# Minibinder variants against pyridoxine/pyridoxamine 5'-phosphate oxidase

The target is pyridoxine/pyridoxamine 5'-phosphate oxidase from Janthinobacterium sp.

Target sequence: MSIADIRTDYTQAKLSELDTDPDPVAQFAKWFGEALRAEVPEPNAMSVSTVAANGRPSSRILLIKDFDQRGFTWFTNYESRKGQELAQNPHAALLFHWIPLEREVRIEGRVERVSSAESEQYFQSRPVKSRLSALASSQSHPVADRTALEAQYAKVEAQYGEHPPRPEHWGGYRLKPDYIEFWQGRASRLHDRIVYSLDKEGKWQRHRLQP

Starting binder sequence: MSRGREHLYDNKFEIKQKFPGVTIIQIVEALELVRRGRGDEERRRRLARAVRARLESSGQADAFDAFVAAVREAVEAARRR

All structures and binding outcomes here are computed, and none has been tested by experiment.

## Trial 1: isoleucine 25 to aspartate, serine 57 to alanine

Carrying isoleucine 25 to aspartate and serine 57 to alanine, the binder is predicted to bind worse than the starting design, which remains the current lead. Binder Ile25 rests against target Phe32 and Phe67. Asp25, in a different pose, instead hydrogen bonds to target Tyr122 and the Lys65 backbone. Binder Ala57 loses serine's hydrogen bond to the target's Gln121 backbone and its packing against Gln124 and Ser125. Either edit could contribute.

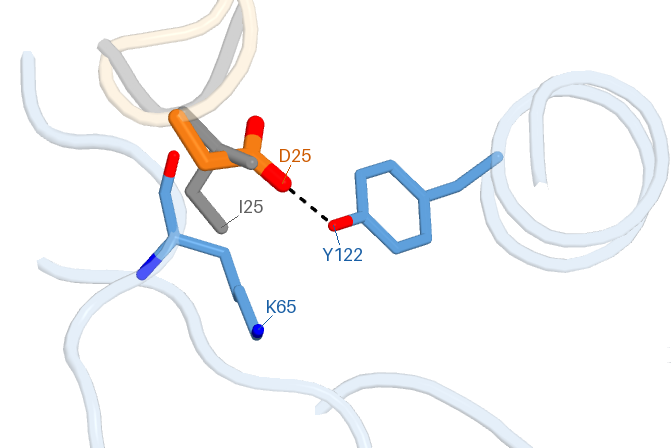
Isoleucine 25 to aspartate near target Lys65 and Tyr122, with the old binder laid onto the new pose, the old side chain gray, the new one orange and target residues blue. Only one of the repeated predictions is pictured each time, with dashes for its possible hydrogen bonds; some don't hold up in repeat predictions, and the text doesn't count them.

## Trial 2: tyrosine 9 to tryptophan, arginine 35 to aspartate

It would seem that tyrosine 9 to tryptophan with arginine 35 to aspartate leaves predicted affinity where it was. Binder Tyr9 only grazes the target, whereas Trp9 lies against target Gly33 and Arg37. Removing binder Arg35 takes a like charge away from target Arg37, but binder Asp40 now approaches the similarly charged target Glu39. Gains and losses may cancel, and neither edit is kept.

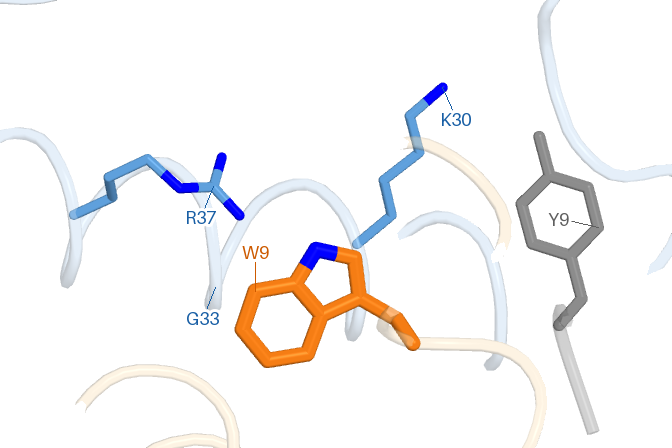
Tyrosine 9 to tryptophan near target Lys30, Gly33 and Arg37, with the old binder overlaid on the new pose.

## Trial 3: isoleucine 25 to aspartate

If the binder takes on isoleucine 25 to aspartate alone, its engagement with the target is expected to be impaired. The pose again differs, and packing against target Phe32 and Phe67 gives way to a hydrogen bond with target Tyr122. The starting pose probably relies on a nonpolar side chain covering those rings, a job that suits a carboxylate poorly. The edit is dropped.

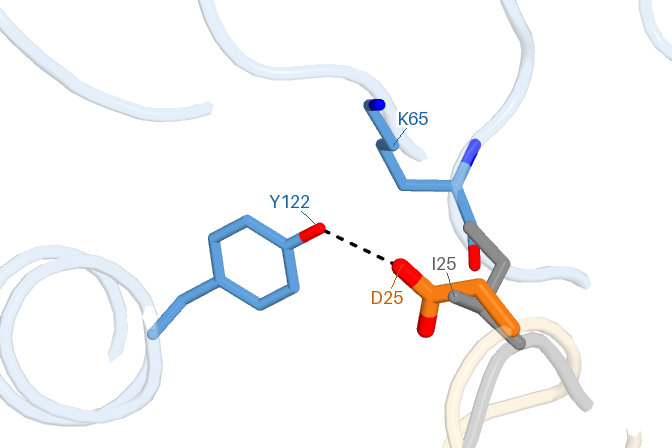
Isoleucine 25 to aspartate near target Lys65 and Tyr122, with the old binder overlaid on the new pose.

## Trial 4: arginine 36 to tyrosine

According to the structural model, arginine 36 to tyrosine decreases predicted binding. Binder Arg36 forms a salt bridge with target Glu39 and a hydrogen bond to the target's Leu36 backbone. Neutral Tyr36 keeps neither and leans on target Arg37, while binder Val28 leaves target Phe32 and Leu36. New contacts elsewhere apparently fail to compensate, so arginine stays.

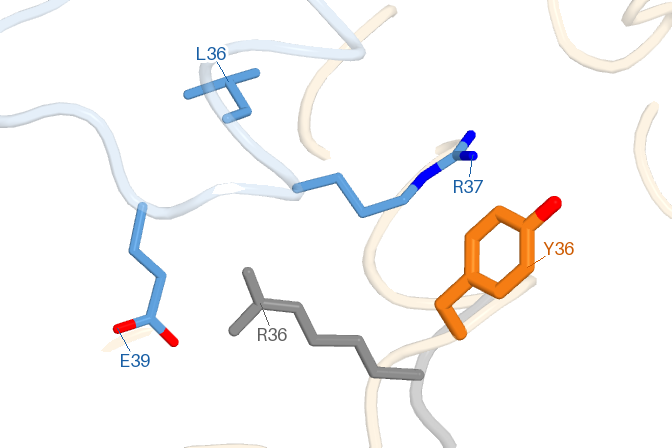
Arginine 36 to tyrosine beside target Leu36, Arg37 and Glu39.

## Trial 5: threonine 23 to arginine

Carrying threonine 23 to arginine, the binder is predicted to bind far worse than the current lead. Binder Thr23, in the loop before helix 2, sits against target Asp66. Arginine might seem a natural partner for that acid, but the variant cannot be placed reliably on the target. Its long side chain may simply not fit. Threonine is retained.

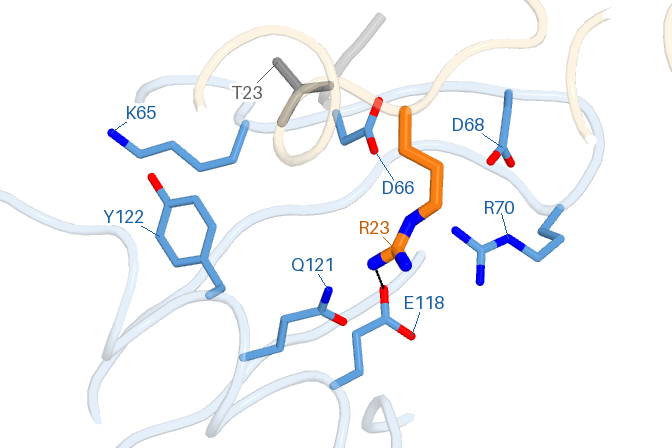
Threonine 23 to arginine amid target residues including Lys65, Asp66, Asp68 and Tyr122.

## Trial 6: threonine 23 to arginine, glutamate 29 to leucine

It would seem that threonine 23 to arginine with glutamate 29 to leucine leaves predicted affinity far lower. Binder Glu29, on helix 2, only brushes target Leu36, and a leucine could in principle add nonpolar contact. However, no dependable pose emerges. Arg23 alone already causes a large predicted loss, which Leu29 does not rescue. Both edits are discarded.

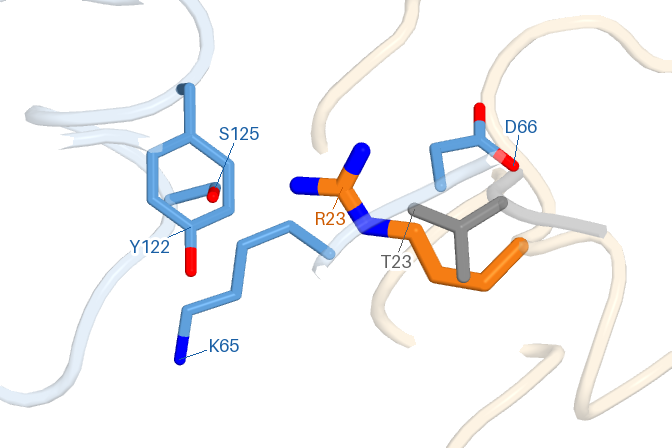
Threonine 23 to arginine with target Lys65, Asp66, Tyr122 and Ser125.

## Trial 7: tyrosine 9 to glutamine, lysine 12 to tryptophan

If the binder takes on tyrosine 9 to glutamine and lysine 12 to tryptophan, its modelled engagement is impaired. Binder Gln9 gains a hydrogen bond to the target's Gln27 backbone, and Trp12 extends lysine's contact with target Ala29 to Ala26. Meanwhile, binder Phe13 loses target Val25 and Ala26. The bulky indole may displace its neighbour, although the edits are not tested separately. Neither is kept.

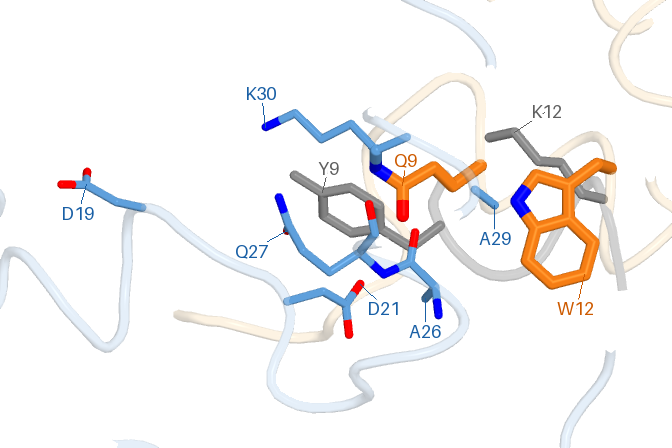
Tyrosine 9 to glutamine and lysine 12 to tryptophan near target Ala26, Gln27, Ala29 and Lys30.

## Trial 8: phenylalanine 13 to isoleucine

According to the structural model, phenylalanine 13 to isoleucine greatly decreases predicted binding. Binder Phe13 reaches from helix 1 across target Val25, Ala26, Ala29 and Asp68. With Ile13, the binder's placement is too uncertain to read contacts. The starting design seems to need the broad ring to cover these small side chains, and phenylalanine stays.

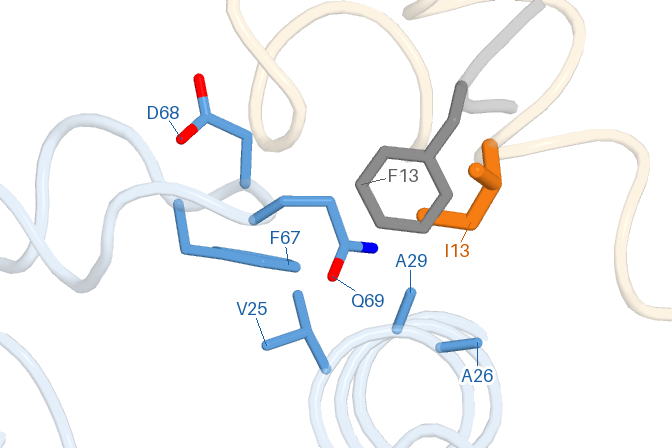
Phenylalanine 13 to isoleucine near target Val25, Ala26, Ala29 and Asp68.

## Trial 9: lysine 12 to leucine, serine 57 to alanine

Carrying lysine 12 to leucine and serine 57 to alanine, the binder is predicted to bind far better and becomes the current lead. On helix 1, binder Lys12 touches target Ala29, whereas Leu12 meets target Phe32, a good nonpolar match. On helix 3, binder Ala57 packs against target Gln121 in place of serine's hydrogen bond.

The pose also shifts. Binder Ile25 leaves target Phe32 and Phe67, binder Tyr9 settles against target Leu36 and Arg37, and binder Arg5 hydrogen bonds to the target's Leu36 backbone. Leucine taking over at the aromatic ring is a plausible explanation, but the gain can only be credited to the pair.

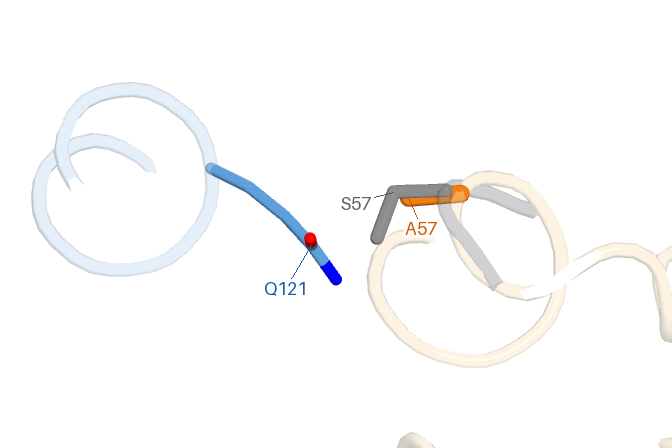
Serine 57 to alanine beside target Gln121, with the old binder overlaid on the new pose.

## Trial 10: arginine 54 to alanine

It would seem that arginine 54 to alanine leaves predicted affinity slightly higher. In the starting pose, binder Arg54 contacts target Tyr122 and Ser125, but in the current lead it only rests on target Gln121, which Ala54 scarcely reaches. No new contact explains the gain, though alanine suits a helix and has no flexible side chain to immobilize. The edit is carried forward.

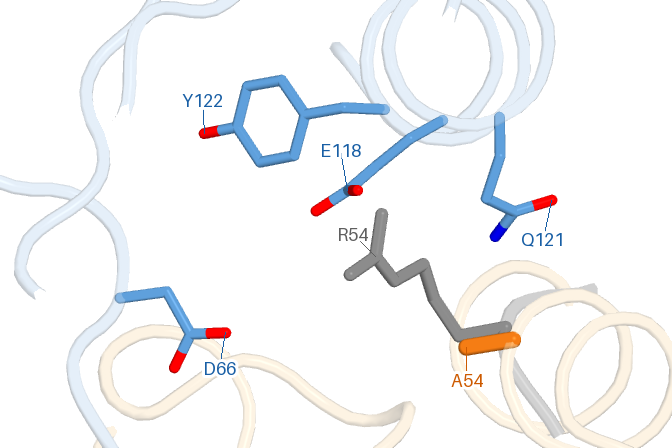
Arginine 54 to alanine with target Asp66, Glu118, Gln121 and Tyr122.

## Trial 11: arginine 5 to glutamate, threonine 23 to serine

If the binder takes on arginine 5 to glutamate and threonine 23 to serine, its engagement is expected to be preserved. Binder Glu5 loses arginine's salt bridge to target Glu39 and hydrogen bond to target Leu36, but binder Arg3 picks up target Glu39, perhaps compensating. Binder Ser23 still touches target Asp66, consistent with a site that suits small side chains. The current lead is unchanged.

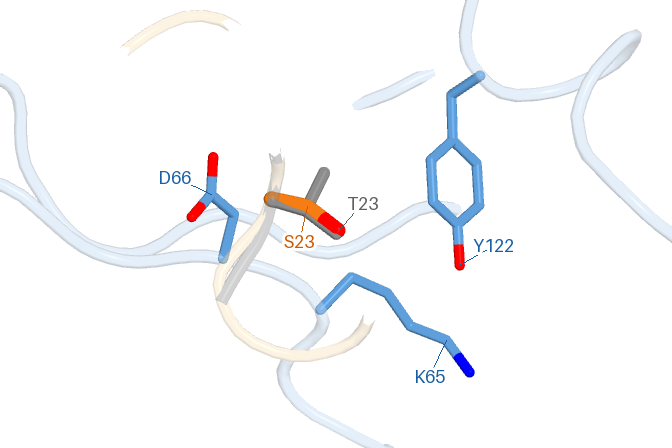
Threonine 23 to serine beside target Lys65, Asp66 and Tyr122.

## Trial 12: phenylalanine 13 to tryptophan, alanine 53 to arginine

According to the structural model, phenylalanine 13 to tryptophan with alanine 53 to arginine leaves predicted binding essentially unaffected. Binder Trp13 keeps target Val25, Ala26 and Ala29 and adds Phe67 and Asp68. Binder Arg53 lies along target Gln121 and Gln124, where alanine makes little contact. Binder Ile24 loses its packing against target Asp66, possibly offsetting these additions. Neither edit is adopted.

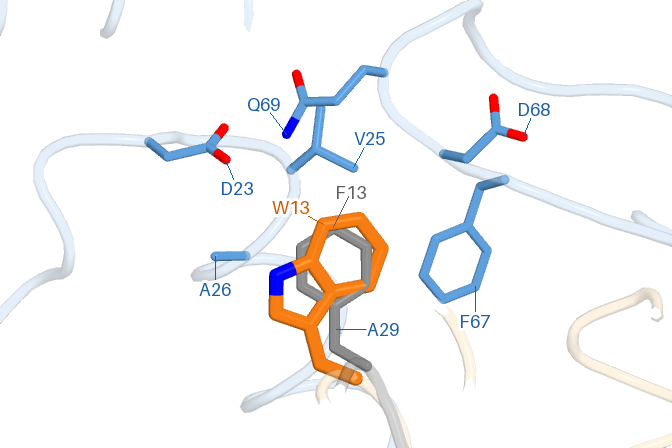
Phenylalanine 13 to tryptophan near target Val25, Ala26, Ala29, Phe67 and Asp68.

## Trial 13: isoleucine 25 to aspartate, valine 28 to leucine

Carrying isoleucine 25 to aspartate and valine 28 to leucine, the binder is predicted to bind like the current lead. Binder Ile25 now sits against target Asn44 and Lys65. Asp25 preserves its backbone hydrogen bond with Lys65 and adds a hydrogen bond to target Tyr122. Binder Leu28 extends valine's contact with target Leu36 to Phe32, but binder Ile24 loses that ring, suggesting an exchange of packing. The pair is not kept.

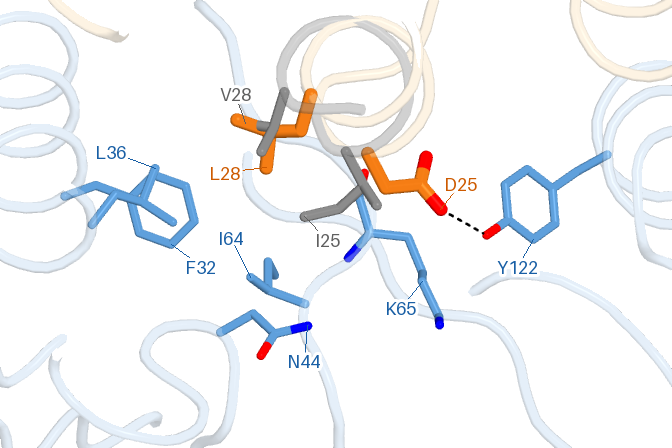
Isoleucine 25 to aspartate and valine 28 to leucine near target Phe32, Leu36, Lys65 and Tyr122.

## Trial 14: isoleucine 25 to aspartate

It would seem that isoleucine 25 to aspartate alone leaves predicted affinity slightly higher, and it joins the current lead. Binder Asp25 gives up target Asn44, keeps the backbone hydrogen bond with target Lys65 and hydrogen bonds to target Tyr122.

The contrast with trial 3 probably reflects the shifted pose. Isoleucine no longer covers the target's phenylalanines, so a polar replacement sacrifices little. Comparison with trial 13 suggests that binder Leu28 cancels this small benefit.

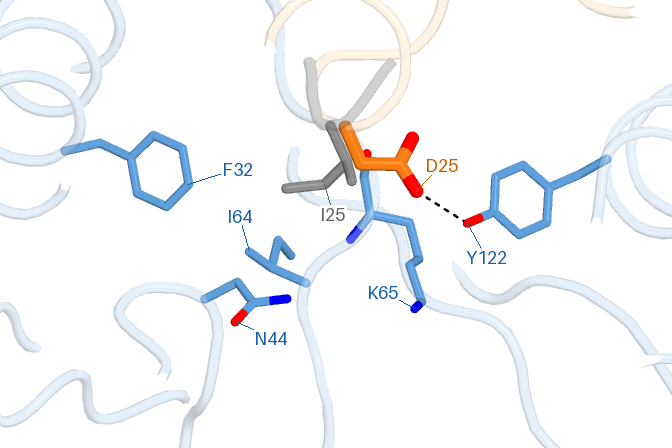
Isoleucine 25 to aspartate with target Phe32, Asn44, Ile64, Lys65 and Tyr122.

## Trial 15: histidine 7 to tyrosine

If the binder takes on histidine 7 to tyrosine, its modelled engagement is preserved. Binder His7, in the opening loop, touches and hydrogen bonds to target Arg37, whereas Tyr7 finds no lasting partner. Binder Ser2 gains contacts with target Met1 and Asp5, so the histidine's contribution may be small or replaceable. Histidine stays.

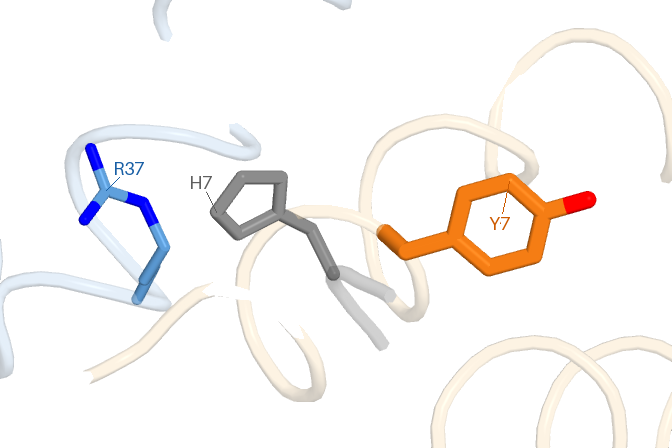
Histidine 7 to tyrosine with target Arg37.

## Trial 16: lysine 16 to glutamate

According to the structural model, lysine 16 to glutamate sharply decreases predicted binding. Binder Lys16, on helix 1, forms salt bridges with target Asp66 and Asp68, despite lying near target Arg70. Glu16 puts a negative charge beside those same acids. Turning attraction into repulsion most likely explains the loss, and the edit is rejected.

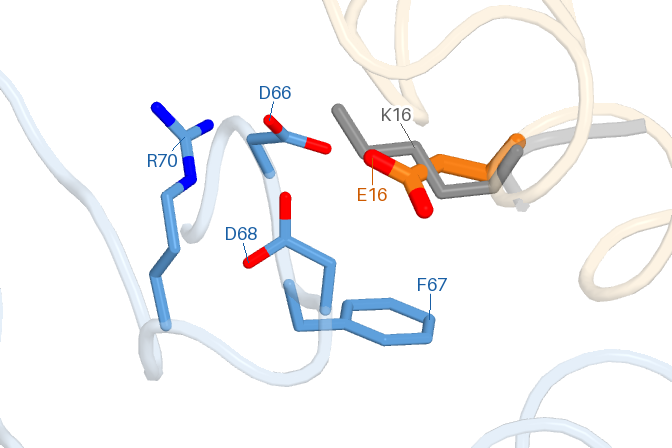
Lysine 16 to glutamate beside target Asp66, Phe67, Asp68 and Arg70.

## Trial 17: phenylalanine 13 to isoleucine

Carrying phenylalanine 13 to isoleucine, the binder is predicted to bind about as well as the current lead. Binder Ile13 keeps target Ala29 but loses Val25 and Ala26, and binder Leu12 leaves target Phe32. The binder's opening loop gains contacts with target Arg37 and Glu39. Unlike in trial 8, the interface may have enough support elsewhere to tolerate losing the ring. Phenylalanine is retained.

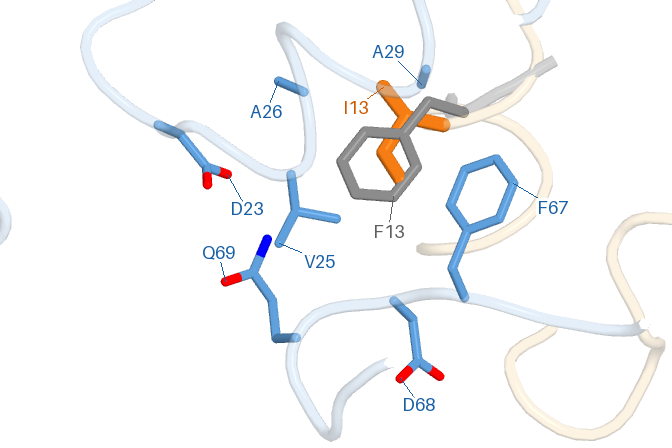
Phenylalanine 13 to isoleucine with target Val25, Ala26, Ala29 and Phe67.

## Trial 18: glutamate 41 to aspartate

It would seem that glutamate 41 to aspartate leaves predicted affinity about where it was. Neither side chain at this position on binder helix 3 contacts the target consistently, and the charge is conserved, which probably explains the result. Binder Arg5 and Glu6 gain contacts without evident benefit. The edit is not kept.

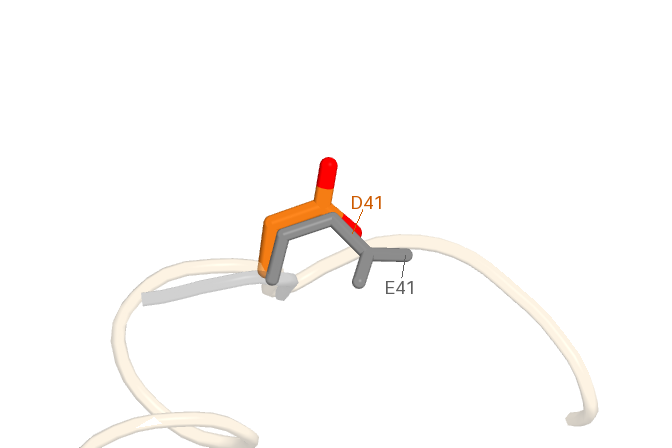
Glutamate 41 to aspartate, with no target residue near enough to draw.

## The final design

The best design overall is the one from trial 14, predicted to bind far better than the start and modelled with a confident interface. It carries lysine 12 to leucine, isoleucine 25 to aspartate, arginine 54 to alanine and serine 57 to alanine.

Final binder sequence: MSRGREHLYDNLFEIKQKFPGVTIDQIVEALELVRRGRGDEERRRRLARAVRAALEASGQADAFDAFVAAVREAVEAARRR

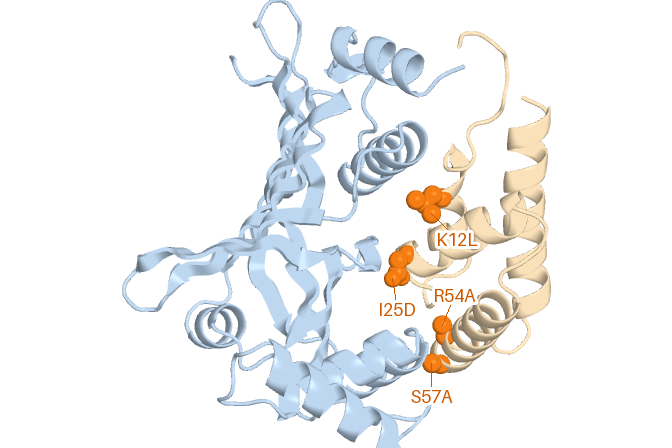
The whole final complex, with the target pale blue, the binder pale orange and side chains that differ from the start as orange spheres.

## What this target wants from a binder

The predictions favor nonpolar cover along the target helix running from Val25 to Arg37. Binder Phe13 covers target Val25, Ala26 and Ala29, binder Leu12 and Ile24 meet target Phe32, and binder Tyr9 and Val28 meet target Leu36. An aromatic ring is the safer choice at binder position 13, since isoleucine is tolerated in the final design but not in the start. Variants with extra bulk at 13 or 28 bring no predicted gain.

Along the target strand from Lys65 to Asp68, the predictions favor matched charges and hydrogen bonds. They call for a positive side chain at binder position 16 facing target Asp66 and Asp68, a small one at 23, and backbone hydrogen bonds from 24 and 25. The side chain at 25 depends on the pose: nonpolar when it faces target Phe32 and Phe67, with aspartate slightly preferred once it lies by target Lys65. On binder helix 3, alanine suffices at 54 and 57, while Arg46 and Ala50 contact target Ser125.

The clearest things to avoid in the binder are glutamate at 16 and arginine at 23. Tyrosine at 36, and glutamine at 9 paired with tryptophan at 12, are also predicted to weaken binding, though they are tried only in the starting design.